Designing a nanobody against a bacterial FeoA-like protein

The site on this target, a bacterial ferrous iron transporter FeoA-like domain-containing protein, poses a mixed chemical problem. Its strands and loops expose nonpolar alanine, proline and leucine side chains close to charged ones, so a binder has to cover a greasy surface while leaving the charges with partners or with water. The binder here is a 119-residue nanobody. All structures and binding effects described below are computed predictions, and none has been measured.

Target sequence: MSTEPQVGKRSKLGELRKGASGQIVAVASEEGANYTQLLEMGLLEGARIEVVHEAPFGGDPIAVRVRGALIALRRNEANHITVELSSR

Starting nanobody: EVQLVESGGGLVKPGGSLRLSCAASGFTLSNYWNFWFRQAPGKEREFVSAIVDSGSTVYADSVKGRFTISRDNAKNSLYLQMNSLRAEDTAVYYCVTYIYTDDSEKTYWGQGTLVTVSS

Computed backbone of the complex, before any changes:
Amino acid sequence: MSTEPQVGKRSKLGELRKGASGQIVAVASEEGANYTQLLEMGLLEGARIEVVHEAPFGGDPIAVRVRGALIALRRNEANHITVELSSR
Amino acid sequence: EVQLVESGGGLVKPGGSLRLSCAASGFTLSNYWNFWFRQAPGKEREFVSAIVDSGSTVYADSVKGRFTISRDNAKNSLYLQMNSLRAEDTAVYYCVTYIYTDDSEKTYWGQGTLVTVSS
Repeated sequence: MSTEPQVGKRSKLGELRKGASGQIVAVASEEGANYTQLLEMGLLEGARIEVVHEAPFGGDPIAVRVRGALIALRRNEANHITVELSSR
Repeated sequence: EVQLVESGGGLVKPGGSLRLSCAASGFTLSNYWNFWFRQAPGKEREFVSAIVDSGSTVYADSVKGRFTISRDNAKNSLYLQMNSLRAEDTAVYYCVTYIYTDDSEKTYWGQGTLVTVSS
């Protein structure tokens, strides 16, 4: 499922800062078996996502909200997910 | 008053295990994001592990599979079980809590507990 690229920029989830939100537009299915785990946590194409917290000292890991659940991710794990940021 | 007091550090041989404890007072640990960070001599502080209020856990790659974060809500305490310790795990380990409200955020650190992994 893809979203219409009308307004928002696309960025890797792991590059986003606290307060950023948008819609997941791709989840990479790469080596390391990470993909199934991300999907099971609700990190699916089309889902809304918000970066809610960042750890102190470097901002890694991050906490993201997806469908009401708060999920902790390392930024390198999050970089398998592409987000189209909300319109300004 | 928010306080975090670590204990359980010590000298251990490579391959050994230690369990670190962090007693929290002045707030409820399970409402917030709780961490272990560490700082090796001459190095910057680095993330070790976190447990968020939902119970979701995350680990640094260098400790995944060897360390386990947990908490005991009845005792308001955070733990780090460290197995298969290596010389590279030598550091001062810090209990850290990120306390936030709608209009403020604050990070609290314990005093640290020293773990030395040496033959």

Residues are numbered sequentially along each chain, with no antibody numbering scheme. At the start, nanobody W33 and F35 in CDR1 lie against a target patch that includes H53, A55, P56 and P61. In CDR2, V58 rests on target P61, A72, L73 and R74, while CDR3 reaches target K18 and H53. Every change is made in the nanobody, and each variant is built on the best design so far and compared with it.

1. How is binding affected by S56R/Y59R? Prediction: Negatively. In CDR2, S56 initially grazes target L70, I71 and A72, and Y59 makes a backbone hydrogen bond to target R74. With both arginines, the nanobody cannot be placed reliably. Added bulk or positive charge near R74 may be responsible, but the two changes cannot be judged separately.

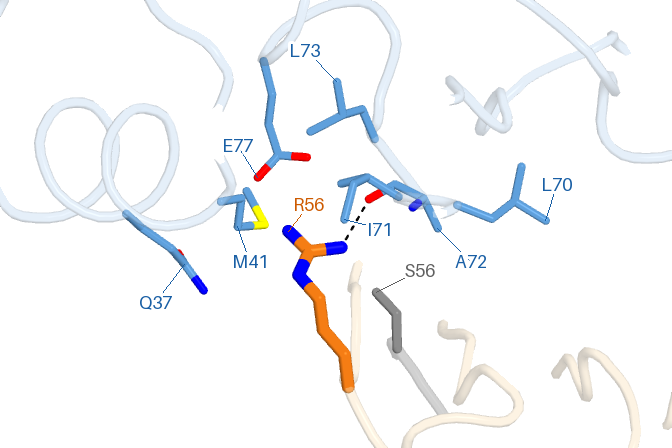
S56R is shown near target L70, I71 and A72, with the old side chain gray, the new one orange and target residues blue. Here and below, any dashes link polar atoms that lie close in one sampled model; the text goes by what most predictions agree on, which may be fewer bonds.

2. Is the Y59Q variant worse at binding than the best design so far? Prediction: No, they are comparable. The backbone hydrogen bond from this CDR2 position to target R74 gives way to a faint contact, apparently at little cost. The tyrosine ring seems dispensable, but with nothing gained, the starting design stays.

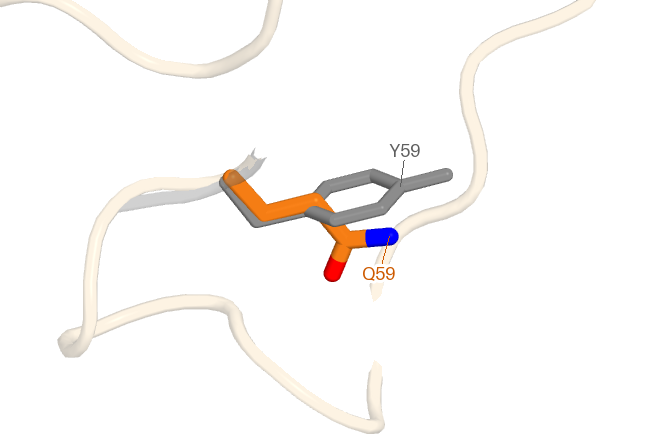
Y59Q is shown with the old binder laid onto the new pose and no target residue near enough to draw.

3. Does D53S help, hurt or make no difference? Prediction: It helps. Aspartate and serine at this CDR2 position both just brush target L70, so their own contacts do not explain the gain. Removing a charge beside a nonpolar patch may help, or the loop may settle differently. D53S is carried forward.

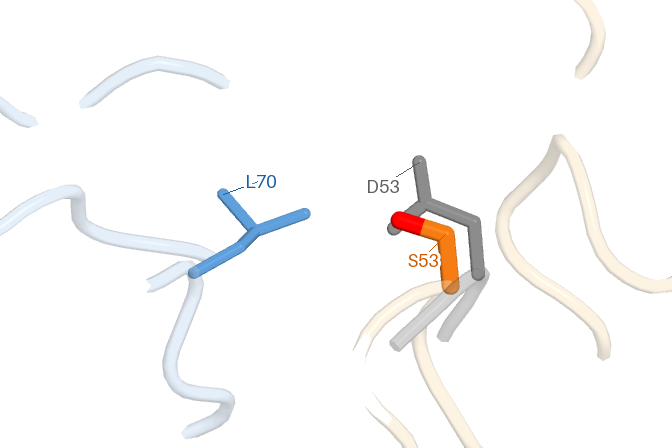
D53S is shown beside target L70.

4. What does Y59V/Y100R do to binding? Prediction: It weakens it. V59 keeps only a marginal contact with target R74 in place of the backbone hydrogen bond. In CDR3, R100 lies against target H53 as the tyrosine does, but brings a positive charge close to target K18. Repulsion is a plausible cause, although neither change is tested alone.

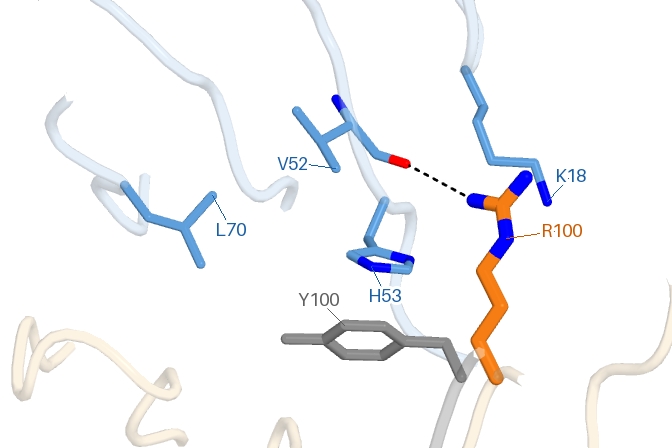
Y100R is shown with target K18, V52, H53 and L70.

5. Does the V58I variant bind less well than the best design so far? Prediction: Yes, far less well. V58 in CDR2 nestles among target P61, A72, L73 and R74, whereas the isoleucine variant has no dependable bound arrangement. Isoleucine is also nonpolar and branched, and only one carbon larger, which suggests that there is very little spare room.

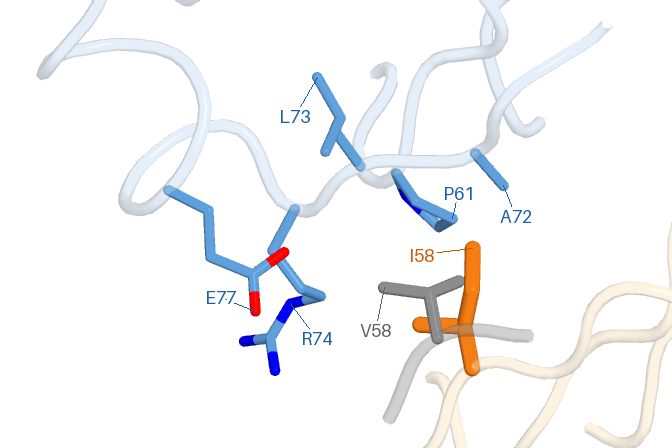
V58I is shown among target P61, A72, L73 and R74.

6. Is Y59Q/Y100V helpful, harmful or neutral? Prediction: Harmful. Q59 again gives up the backbone hydrogen bond to target R74, and the short V100 scarcely reaches target H53, on which the tyrosine rests. Since Y59Q alone is about neutral in the starting design, losing the ring at position 100 is the likelier cause.

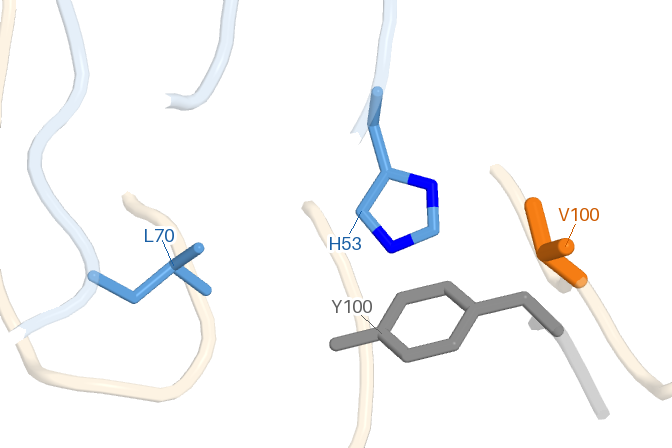
Y100V is shown with target H53 and L70.

7. How does binding respond to F35Y? Prediction: Very negatively. F35 in CDR1 sits against target A55 and P56. Tyrosine keeps A55 and gains a hydrogen bond to target H53, but loses P56. Nanobody W33 also loses its contact with target E54 and A55, and V58 with target L73. Making room for the hydroxyl seems to shift the interface, at a cost that the new hydrogen bond cannot repay.

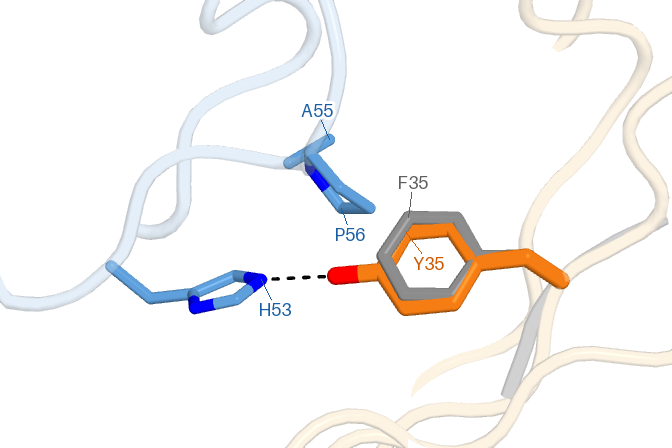
F35Y is shown with target H53, A55 and P56.

8. Is the V58D variant a poorer binder than the best design so far? Prediction: Yes, much poorer. Valine's fit against target P61, A72, L73 and R74 gives way to an uncertain placement of the nanobody. Although aspartate could in principle pair with R74, burying a carboxylate against the neighboring nonpolar groups probably costs too much.

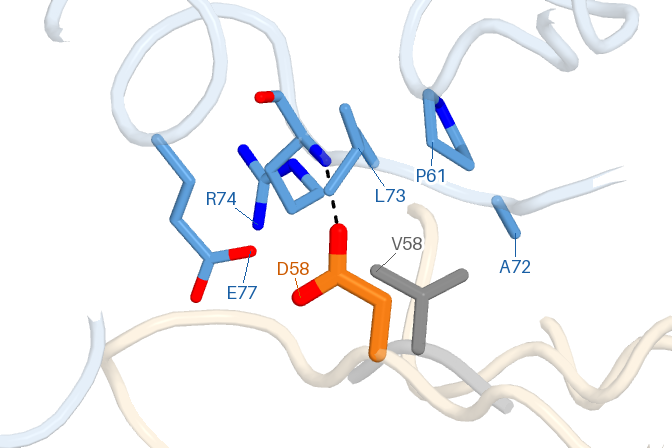
V58D is shown with target P61, A72, L73, R74 and E77.

9. Does V58W/Y100E help, hurt or leave binding alone? Prediction: It hurts badly. The changes replace both the valine seated by target P61 and A72 and the tyrosine lying on target H53, and no trustworthy complex emerges. Tryptophan is probably too large where even isoleucine is not tolerated, but the glutamate may contribute as well.

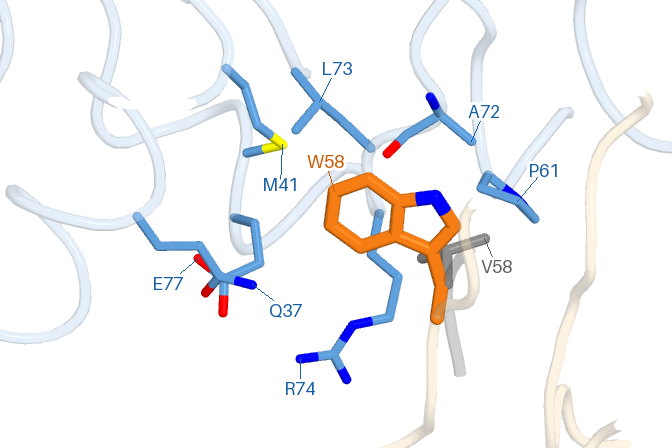
V58W is shown with target residues including P61, A72, L73 and R74.

10. How is binding affected by E105D? Prediction: It isn't, really. The shorter aspartate preserves the salt bridge from CDR3 to target K18, though framework F37 loses its contact with target P56. Either acid appears able to reach the lysine, and the best design so far keeps E105.

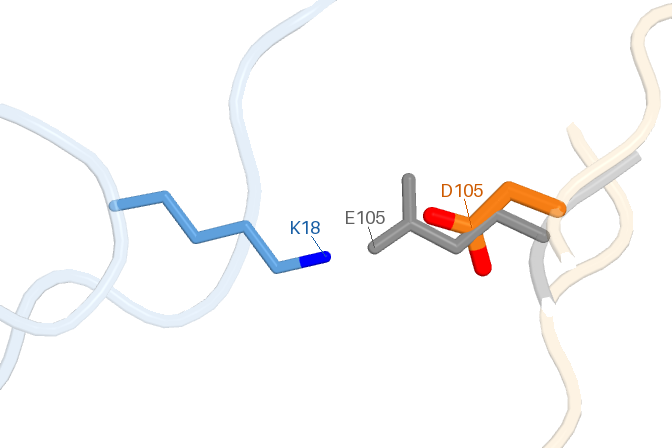
E105D is shown beside target K18.

11. Is the E105Q variant worse at binding than the best design so far? Prediction: Yes, worse. Glutamine is about the size of glutamate but neutral, and the salt bridge with target K18 becomes an ordinary hydrogen bond. Taken with E105D, this suggests that charge matters more than length here.

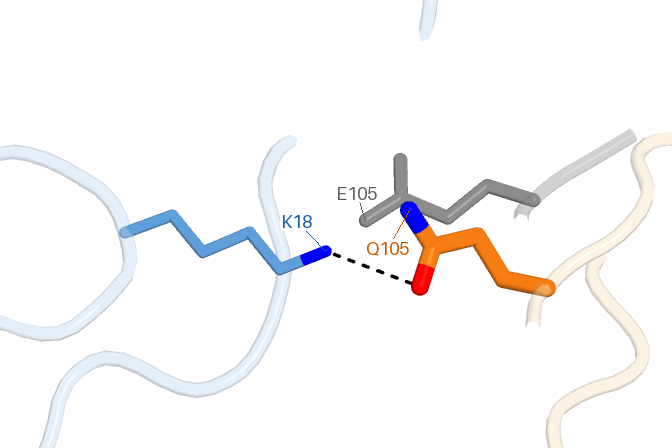
E105Q is shown beside target K18.

12. Is V52D a help, a hindrance or neither? Prediction: A severe hindrance. V52 in CDR2 leans on target L70, and with aspartate the nanobody has no convincing position on the target. A leucine cannot replace the water that a carboxylate sheds on burial, which may explain the loss.

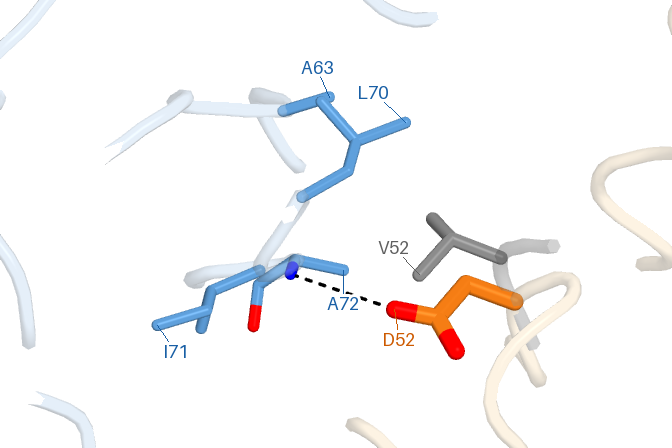
V52D is shown with target A63, L70, I71 and A72.

13. What happens to binding with S56R/Y98V? Prediction: It falls sharply. In the best design so far, S56 lies against target I71 and hydrogen-bonds to the backbone of target A72. Arginine trades both for contact with target M41, while V98 in CDR3 loses the tyrosine's hold on target H53 and finds no steady partner. Nanobody W33 gains target A72, but V52 parts from target L70, V58 from target L73, and framework K64 from its salt bridge with target E77. The disturbance around CDR2 suggests a role for the arginine, without isolating it.

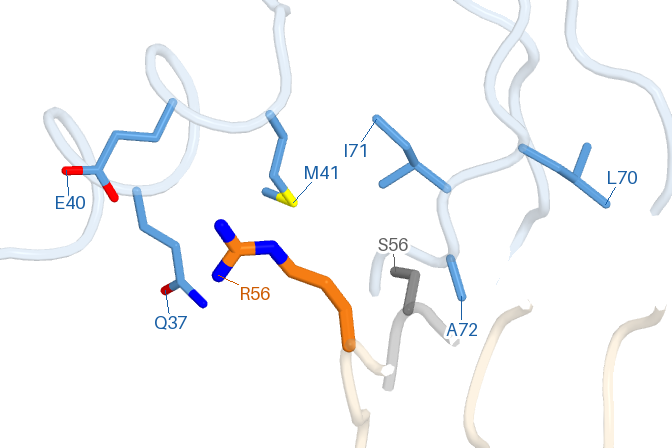
S56R is shown with target residues including M41, L70, I71 and A72.

14. Does the S56I variant bind more weakly than the best design so far? Prediction: Yes, far more weakly. Serine fits against target I71 and bonds to the backbone of target A72, while the isoleucine variant cannot be positioned with confidence. A bulky side chain without a hydroxyl probably suits this close approach to the strand poorly, even with nonpolar neighbors.

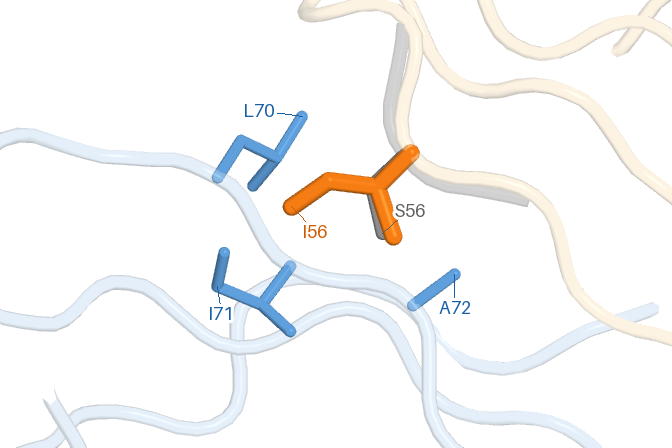
S56I is shown near target L70, I71 and A72, with the variant laid onto the earlier design's pose.

15. Does Y100M help, hurt or change little? Prediction: It hurts greatly. Methionine still touches target H53, but nanobody Y98 moves from H53 to target P56, and framework F37 loses P56. The tyrosine ring may therefore help organize nearby residues in a way that a flexible chain does not.

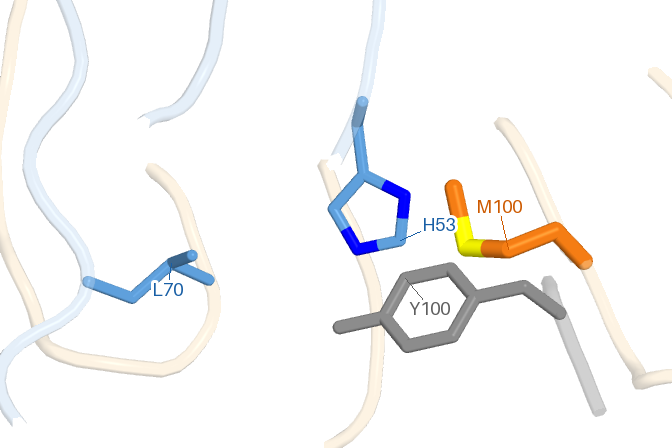
Y100M is shown with target H53 and L70.

16. How is binding affected by V52L/Y59F? Prediction: Positively. Where V52 meets only target L70, leucine spreads across target A63, L70, I71 and A72. F59 makes only light contact with target R74 in place of the backbone hydrogen bond, and framework F37 and W109 lose target P56 and F57, respectively. Broader nonpolar coverage by leucine is a reasonable explanation, though the gain belongs to the pair. Both changes are carried forward.

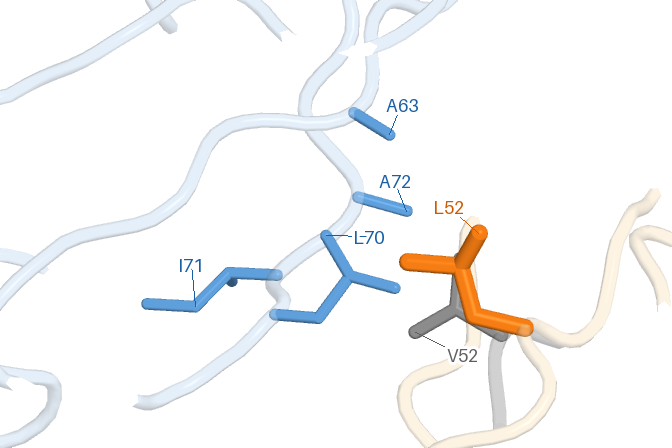
V52L is shown with target A63, L70, I71 and A72.

17. Is the Y98L variant worse at binding than the best design so far? Prediction: No, it is better. Y98 in CDR3 rests on target H53, whereas leucine only skims target E54, so its direct contacts do not account for the gain. Framework F37 regains target P56, which hints that leucine lets the neighboring surface seat more closely. Y98L is kept.

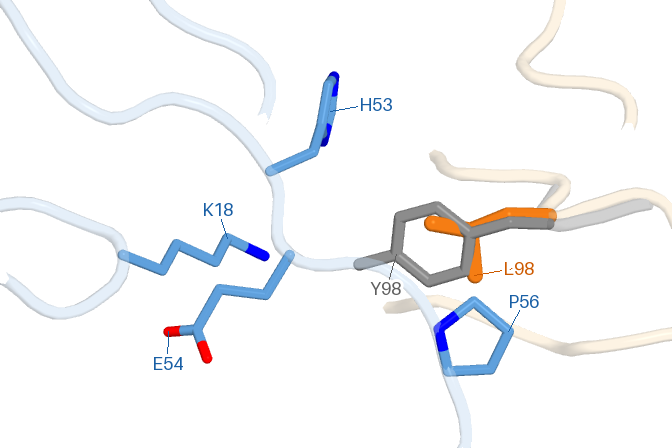
Y98L is shown with target K18, H53, E54 and P56.

The best design overall is V52L/D53S/Y59F/Y98L. It is predicted to bind far better than the starting nanobody, and its interface is modelled with confidence. In that model, F59 makes the backbone hydrogen bond to target R74, and framework R45 lies against target F57.

Final nanobody: EVQLVESGGGLVKPGGSLRLSCAASGFTLSNYWNFWFRQAPGKEREFVSAILSSGSTVFADSVKGRFTISRDNAKNSLYLQMNSLRAEDTAVYYCVTLIYTDDSEKTYWGQGTLVTVSS

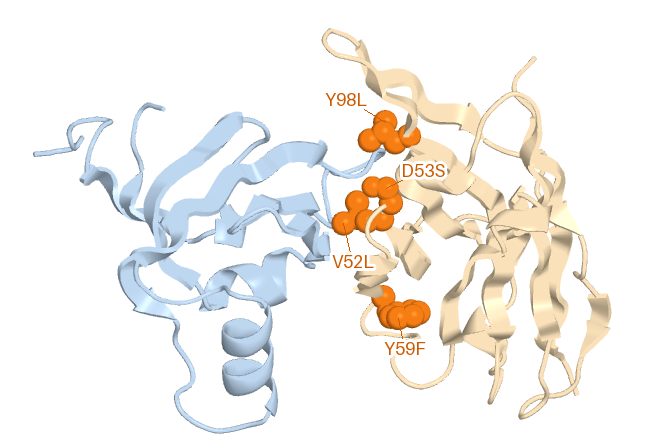
The whole final complex is shown with the target pale blue, the binder pale orange and the side chains that differ from the start as orange spheres.

The predictions favor a binder whose CDR2 closely fits the target strand from L70 to L73. That means valine at nanobody position 58, a small hydrogen-bonding serine at 56 and a nonpolar side chain at 52, where leucine does best in combination with F59. Serine is preferred to aspartate at 53, while position 59 is more forgiving, perhaps because its hydrogen bond uses the backbone.

Around target H53, A55 and P56, the predictions favor phenylalanine at nanobody position 35, tyrosine at 100 and leucine over tyrosine at 98, with an acid at 105 to pair with target K18. Nanobody W33 and F47 supply further aromatic packing, and D61 and K64 meet target N76 and E77, although no variant tests these four. The changes to avoid are extra bulk at 56 or 58, a carboxylate at 52 or 58, a hydroxyl on the ring at 35, loss of the ring at 100 and loss of the charge at 105.